Researcher: A phenylalanine at the end of a run of glycines marks one edge of this site, which otherwise lies mostly on strands. The target is a Calx-beta domain-containing protein from the FCB group, and the binder is an antibody Fv.

Target sequence: MDTYKALKSKTVTVAGGGGFSETVTYQVPPAAKTQVGGGSGPVPSPLATSVNTQALVTSLYVCNTSAPTVGAAKLTVQVSNYDASSPVVTTLYSDLYVYGDTTFAVTLNLTLKESDELRVTIDQLGSDIPVIDITIFGIEMVTGVGPHA

Starting Fv: VH: DVQLQESGPSLVKPSQTLSLTCSVTGDSITRNYNSWIRKFPGNRLEYMGYVNFNGGLNYNPSLKSRISITRDTSKNQYYLDLNSVTTEDTATYYCANNYLLYWGQGTLVTVSA VL: DIVLTQSPATLSVTPGNSVSLSCRASQSVENDLHWYQQKSHESPRLLIKFVLTLLSGIPSRFSGSGSGTDFTLSINSVETEDFGMYFCQQSEKMPYTFGGGTKLEIK

Co-folded model of the target and the binder:
């Protein structure tokens, strides 16, 4: 059984003149490859293995650890589907505000395949410089089948 | 296909402002992180900063007092302004987007009196 | 700033042989480490992102390994089109930084 864990955890400080931002990215890693040279002919090789890594992203926590008097940060959450010749980026949450000493927490049921990304962008609003803790929880699973043709 | 193209002057005098344009086709700059990178003589690369999909900025602290990155979403272009240049700013300037997946061809800017 | 140190500075190899290029970070960058190729008079090309992930169109003879501070780009059976500069780049902490590069050249 794969283990529920923090898939990505990072503290960011978005600093600079107004309008500054930073993005934290979790990418589903490729599975470890044990592929040997494939068999030939019509009989499938029992040594050929097709395995993939998937991630079930279960939750996201974004905490503005700054004092309540420090201004908000703006949050954008996106998924990058790296399926075709170029990534497709879609937005799950846009223009959400995380005020000082508060947490945005959400339960997700995202199944991401190898190379897909969950991106969390934090934008500074005005002159305040909030300190933001971001944690993405879930399970990385090896999904694959036995030998194939 | 996504394509990026830098344009601007190839020669800038010291103390002036270096201004470059990145023209993007094949995707909207409002969907991507739009970056500027430069390569100095001697193969040293420096990440300068970006303007993200919603207009948010992030600048290299070493350039913070001199750099400005802006965009015009109606033209699908973003821009670099680097103030008070010196000969040490002579470099090939690249625009790149989508976390440096797509790069322009680069433009050499020489800072010389 | 996080310093990325690449070694060797120059690597001479006969086509068909395999090589490994090293990138060492001055502090942990976890898995936020990427590899680029740049040939003469061309723009950098992203080869591998997040240590392990080959981009579409990159030959499978390229692979990456490592974590934290110590990373390797491996090229199995180098081909003539592989010669050029290779850079690592970290995206863990602003400012993002590049290594000084390794020049891969024909022996």
């Amino acid at each position: 059984m794969d283990t529920y864990k923090a898939l990505k955890s990072k503290t960011v400080t978005v600093a600079g003149g107004g309008g500054f931002s930073e993005t934290v990215t979790y990418q589903v890693p490729p599975a470890a490859k044990t592929q040997v040279g494939g068999g030939s002919g019509p009989v499938p090789s029992p040594l050929a293995t097709s395995v993939n890594t998937q991630a079930l992203v279960t939750s996201l926590y974004v905490c503005n650890t700054s004092a309540p008097t420090v201004g908000a940060a703006k949050l954008t959450v996106q998924v990058s589907n790296y399926d075709a010749s170029s990534p497709v980026v879609t937005t799950l949450y846009s223009d959400l505000y995380v005020y000082g000493d508060t947490t945005f927490a959400v339960t997700l049921n995202l199944t991401l395949k190898e190379s897909d990304e969950l991106r969390v962008t934090i934008d500074q609003l005005g002159s305040d410089i909030p300190v933001i803790d971001i944690t993405i929880f879930g399970i990385e699973m090896v999904t694959g089948v036995g030998p194939h043709a | 296909d996504v394509q990026l193209q830098e344009s601007g002057p190839s020669l800038v005098k010291p103390s002036q402002t270096l201004s470059l344009t990145c023209s993007v086709t094949g995707d909207s700059i409002t969907r991507n992180y739009n970056s500027w990178i430069r390569k100095f003589p001697g193969n040293r690369l420096e990440y300068m900063g970006y303007v993200n999909f919603n207009g948010g900025l992030n600048y290299n602290p070493s350039l913070k007092s001199r750099i400005s990155i802006t965009r015009d979403t109606s033209k699908n272009q973003y821009y670099l302004d680097l103030n008070s240049v010196t000969t040490e700013d002579t470099a090939t300037y690249y625009c790149a987007n989508n976390y440096l997946l797509y790069w322009g061809q680069g433009t050499l800017v020489t800072v010389s009196a | 700033d996080i310093v990325l140190t690449q070694s060797p500075a120059t690597l001479s190899v006969t086509p068909g042989n395999s090589v490994s290029l090293s990138c060492r970070a001055s502090q942990s960058v976890e898995n936020d480490l990427h590899w680029y190729q740049q040939k003469s008079h061309e723009s950098p090309r992203l080869l591998i992102k997040f240590v392990l992930t080959l981009l579409s169109g990159i030959p499978s003879r390229f692979s990456g390994s490592g974590s934290g501070t110590d990373f390797t780009l491996s090229i199995n059976s180098v081909e003539t089109e592989d010669f050029g500069m290779y850079f690592c780049q970290q995206s863990e902490k602003m400012p993002y930084t590049f290594g000084g590069g390794t020049k891969l050249e024909i022996k």

How should I read the results?

Modeller: Structures and outcomes alike are computed, with each sequence change judged from a predicted interface rather than a measurement. H: and L: mark the heavy and light chains, each numbered sequentially, and target residues have no prefix.

Researcher: What does L:S91→G do in CDR-L3?

Modeller: Its predicted effect is negative, so the starting sequence remains the working design. Serine and glycine both only graze K10. The salt bridge to K8 passes from L:D32 to L:E30 and L:E92, and H:Y99 gains a hydrogen bond to R119. These shifts don't clearly explain the loss, though glycine may loosen the loop.

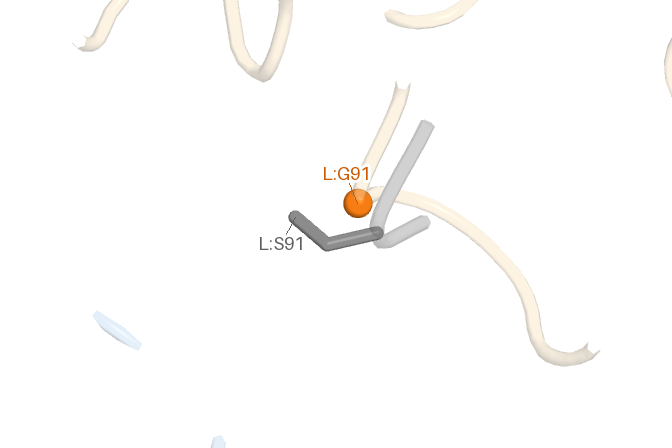
L:S91→G with no target residue near enough to draw, in close-up colours of gray for the old side chain, orange for the new and blue for the target. The close-ups each come from a single predicted structure, whose polar contacts are dashed; the text goes by what most predictions agree on, which may be fewer bonds.

Researcher: And L:D32→E, in CDR-L1?

Modeller: The predicted effect is positive, and the replacement enters the working design. Both acids form a salt bridge with K8, but the longer glutamate may reach it more comfortably. The heavy chain adjusts too: H:N32 gains a hydrogen bond to R119 and H:N52 gains one to T23, while H:Y33 loses its hold on T23.

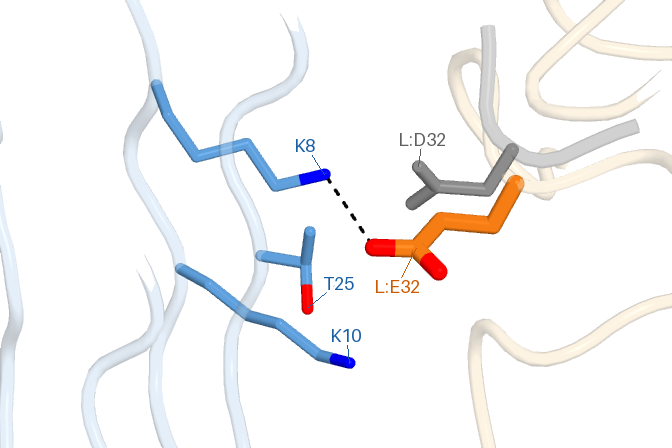
L:D32→E with target residues K8, K10 and T25.

Researcher: What about H:Y33→T in CDR-H1?

Modeller: This step has a positive predicted effect and is carried forward. The tyrosine has no stable target contact by now, and neither does threonine. H:Y99 gains a hydrogen bond to T23, while L:N31 loses one to K8. Removing an idle ring may give neighbouring side chains room to settle.

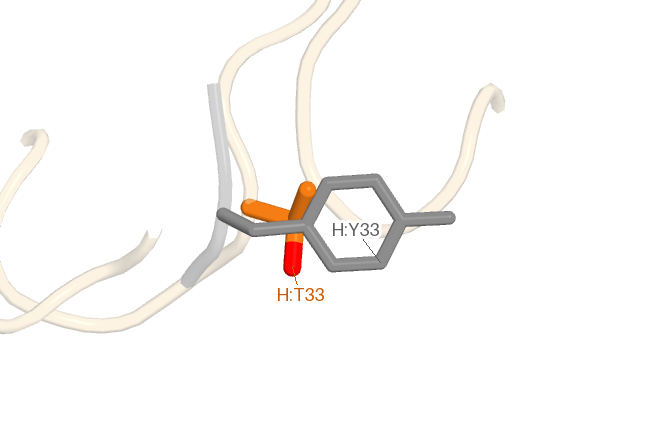
H:Y33→T, with no target residue near enough to draw.

Researcher: How does H:N54→K fare in CDR-H2?

Modeller: It is predicted to be neutral, so asparagine stays. Asparagine hydrogen-bonds to D123, whereas lysine reaches further, to a hydrogen bond with S94 and a salt bridge with D95. H:N52 switches from T23 to D123. The new polar contacts appear merely to compensate for the old.

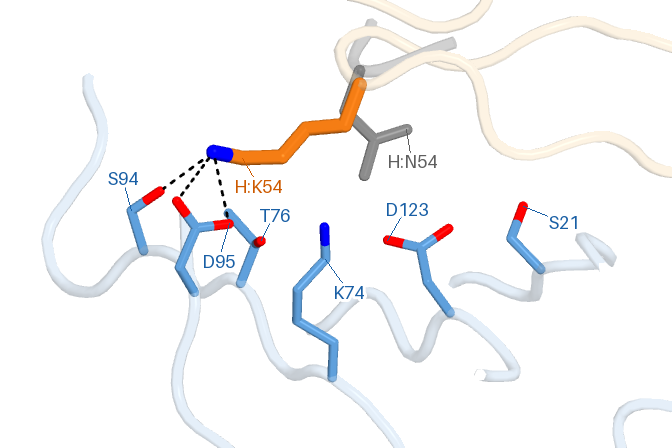
H:N54→K with target residues S21, K74, T76, S94, D95 and D123.

Researcher: What comes of L:S56→F in CDR-L2?

Modeller: The prediction hardly moves, and the replacement is dropped. Serine's backbone hydrogen bond to Y82 gives way to a ring resting against A84 and S85, apparently an even trade.

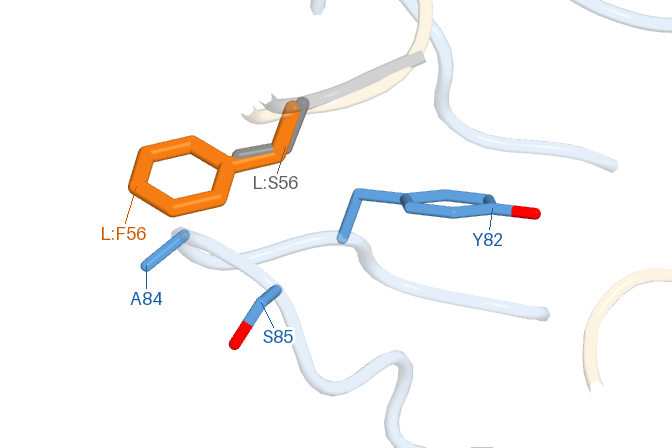
L:S56→F with target residues Y82, A84 and S85.

Researcher: And H:L101→F, in CDR-H3?

Modeller: Leucine stays, because the predicted effect is neutral. It lies against P87, and phenylalanine keeps that contact while adding Y82. Meanwhile H:N32 loses its hydrogen bond to R119, which may offset the extra hydrophobic contact.

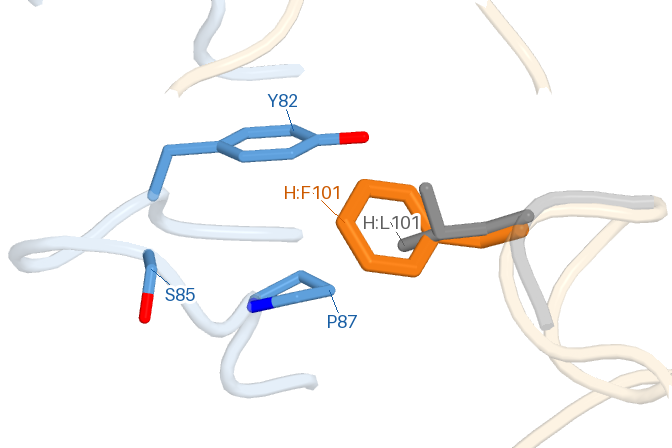
H:L101→F with target residues Y82, S85 and P87.

Researcher: What happens with H:N32→I, H:F53→L and H:N98→Q together, one in each heavy-chain CDR?

Modeller: Their combined predicted effect is negative, and none is kept. Isoleucine cannot make asparagine's side-chain hydrogen bond to R119. Leucine covers only T121, where phenylalanine spans T76, Q78 and T121. Glutamine keeps position 98's hydrogen bond to R119 and also lies against it.

Elsewhere, H:N52 and H:Y99 both let go of T23, while H:N52 bonds to D123 and H:N54 to T76. Weaker engagement of T23 and R119 is a plausible cause, but no single replacement can be blamed.

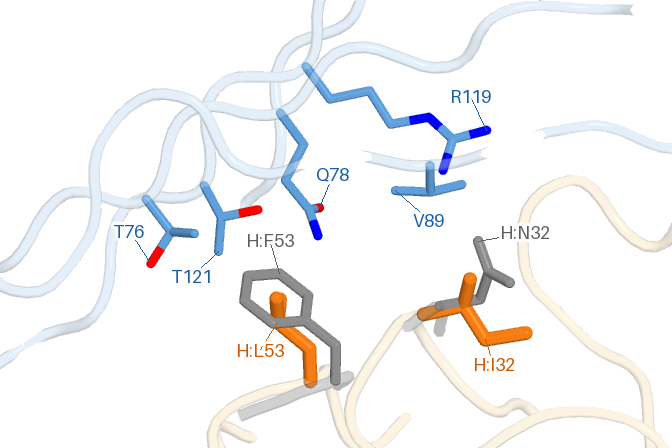
H:F53→L and H:N32→I with target residues T76, Q78, V89, R119 and T121.

Researcher: What does H:F53→N do alone?

Modeller: Its predicted effect is neutral, and phenylalanine remains. Asparagine only brushes T76, Q78 and T121. However, H:N54 gains a hydrogen bond to T76, L:K49 gains one to Y82, and H:N52 trades T23 for D123. The ring seems dispensable, perhaps because this polar patch accepts hydrogen bonds in place of packing.

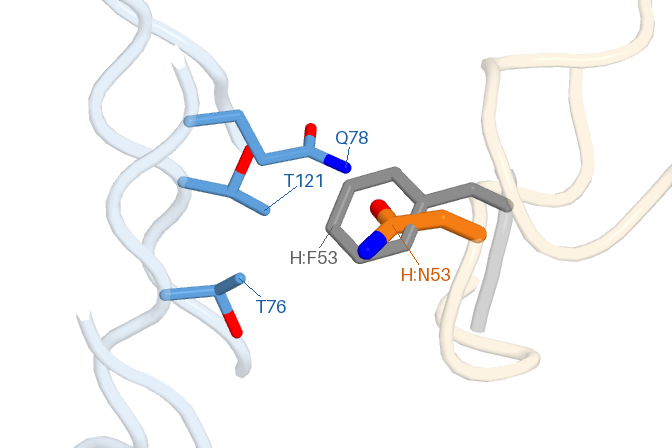
H:F53→N with target residues T76, Q78 and T121.

Researcher: How about H:N54→D with L:L52→E in CDR-L2 and L:E92→P in CDR-L3?

Modeller: The predicted effect is strongly negative, and all three are discarded. In the working design, H:N54 bonds to D123, L:L52 rests on P30, and L:E92 holds K10 through a backbone hydrogen bond and a salt bridge. The variant has no reliable placement on the target, so its contacts cannot be read. Aspartate might repel D123, glutamate is a poor partner for a proline ring, and proline could distort CDR-L3, but their shares are unknown.

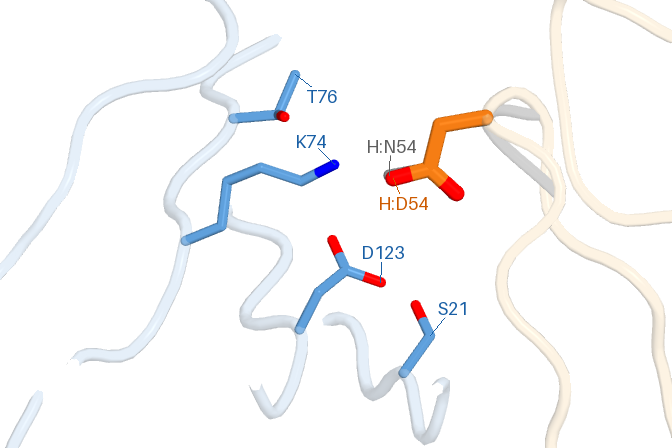
H:N54→D laid onto the earlier design's pose, with target residues S21, K74, T76 and D123.

Researcher: And L:E92→S by itself?

Modeller: That comes out neutral in the prediction and is not adopted. Serine keeps the backbone hydrogen bond to K10 but loses the salt bridge, which L:E32 takes over. The charge at position 92 therefore seems optional when another acid can reach K10.

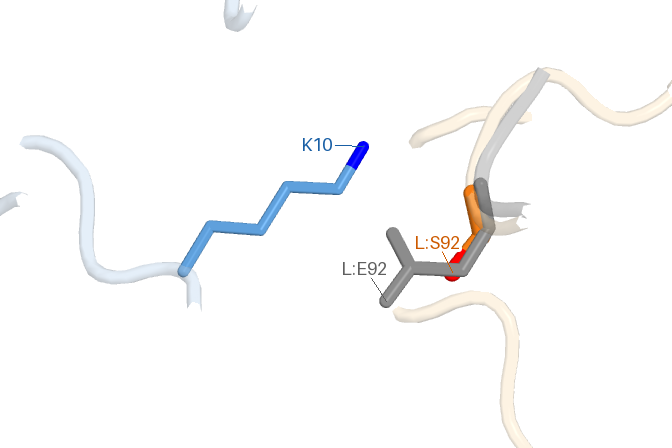
L:E92→S with target residue K10.

Researcher: What follows from H:N54→L and H:N58→Y in CDR-H2, plus the framework replacement L:K49→Q?

Modeller: A negative predicted effect, which leaves the working design unchanged. Leucine gives up the hydrogen bond to D123 and just skims T76. Tyrosine loses asparagine's bond to the S21 backbone. Glutamine removes a positive charge close to R119 and bonds to Q27, but sacrifices the salt bridge with E117.

H:N52 also loses T23. Gains from L:E32 and L:S91 at K10, and from L:M94 at E22, apparently fail to offset the lost polar contacts. The three replacements cannot be judged separately.

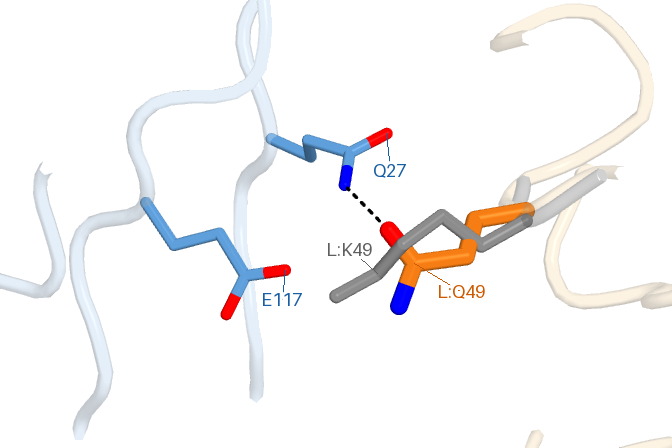
L:K49→Q with target residues Q27 and E117.

Researcher: What of H:Y59→F in CDR-H2?

Modeller: No real change is predicted, so tyrosine stays. It only grazes F20 at this stage, and phenylalanine makes no lasting contact. The hydroxyl seems to contribute little.

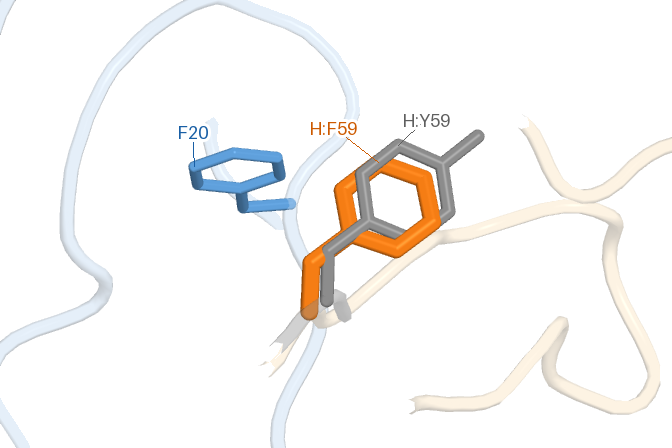
H:Y59→F with target residue F20.

Researcher: How do H:L57→F in CDR-H2, H:Y99→Q in CDR-H3 and L:S56→G in CDR-L2 fare together?

Modeller: The predicted effect is positive, and all three join the working design. H:F57 preserves leucine's backbone-to-backbone hydrogen bonds with G19 and S21 and adds packing against G19, whose lack of a side chain can let a ring lie close. H:Q99 still rests against R119, but leaves T23 and hydrogen-bonds to T25. L:G56 retains the backbone bond to Y82. H:N58 loses its bond to the S21 backbone, so that contact seems dispensable. The credit belongs to the set.

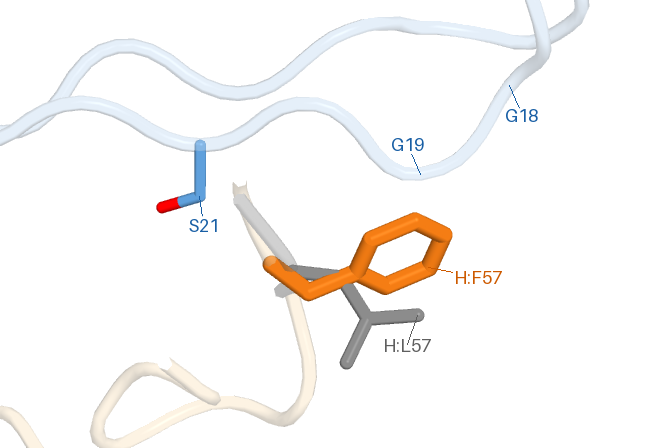
H:L57→F with target residues G18, G19 and S21.

Researcher: And H:R31→Y in CDR-H1 with H:F53→H and L:L52→R?

Modeller: Together they have a neutral predicted effect and are not retained. Tyrosine keeps arginine's backbone bond to Q78 and adds packing on V89. Histidine covers T76, Q78 and T121 as phenylalanine does, while hydrogen-bonding to Q78 and T121. L:R52 stays against P30 and bonds to its backbone. The added contacts bring no net gain, possibly because polar groups pay a price for leaving water.

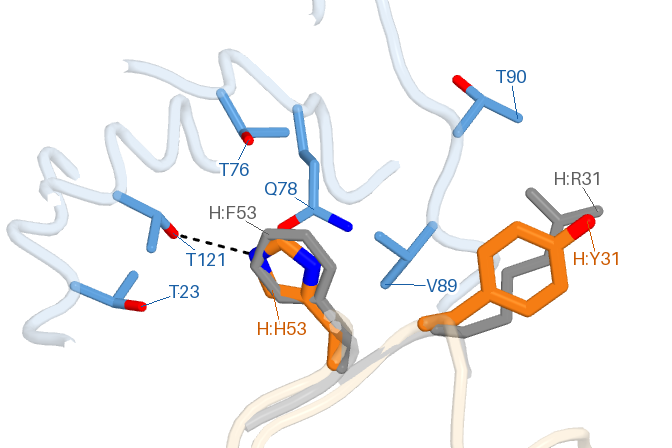
H:F53→H and H:R31→Y with target residues T23, T76, Q78, V89, T90 and T121.

Researcher: Which design is best overall?

Modeller: The one carrying L:D32→E, H:Y33→T, H:L57→F, H:Y99→Q and L:S56→G. Its predicted interface is confident and ranks far above the start.

Its sequence: VH: DVQLQESGPSLVKPSQTLSLTCSVTGDSITRNTNSWIRKFPGNRLEYMGYVNFNGGFNYNPSLKSRISITRDTSKNQYYLDLNSVTTEDTATYYCANNQLLYWGQGTLVTVSA VL: DIVLTQSPATLSVTPGNSVSLSCRASQSVENELHWYQQKSHESPRLLIKFVLTLLGGIPSRFSGSGSGTDFTLSINSVETEDFGMYFCQQSEKMPYTFGGGTKLEIK

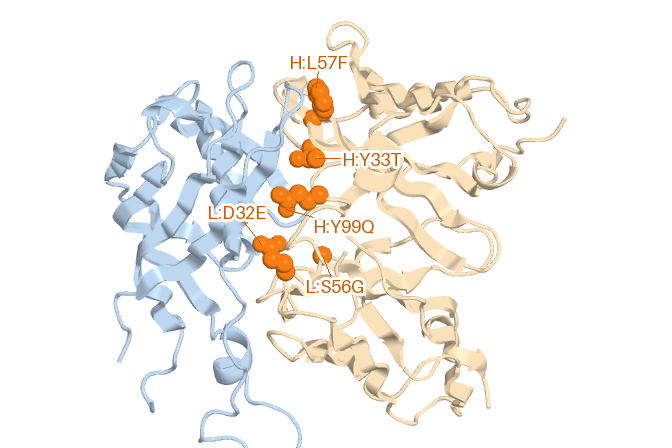
The whole final complex, with the target pale blue, the binder pale orange and side chains that differ from the start as orange spheres.

Researcher: What does this target want from a binder?

Modeller: The predictions favor glutamate at L:32, facing K8 and K10, and threonine over tyrosine at H:33. As a set, they favor an aromatic ring at H:57 against G19, glutamine at H:99 between T25 and R119, and glycine at L:56.

The favored design also uses asparagines at H:52 for S21 and T23, H:54 for D123 and H:98 for R119, with lysine at L:49 for E117. Hydrophobic side chains at L:50, L:52 and H:101 cover T25 and Q27, P30 and P87 respectively. Backbone hydrogen bonds from H:57 to G19 and S21, and from CDR-L3 to K10, anchor the edges. H:53, H:59 and L:92 tolerate some change, and extra bulk at L:56 or H:101 brings no predicted gain.

The predictions argue against glycine at L:91 and against stripping several polar contacts at once. They most strongly disfavor combining an acid facing D123, an acid facing P30 and proline at L:92.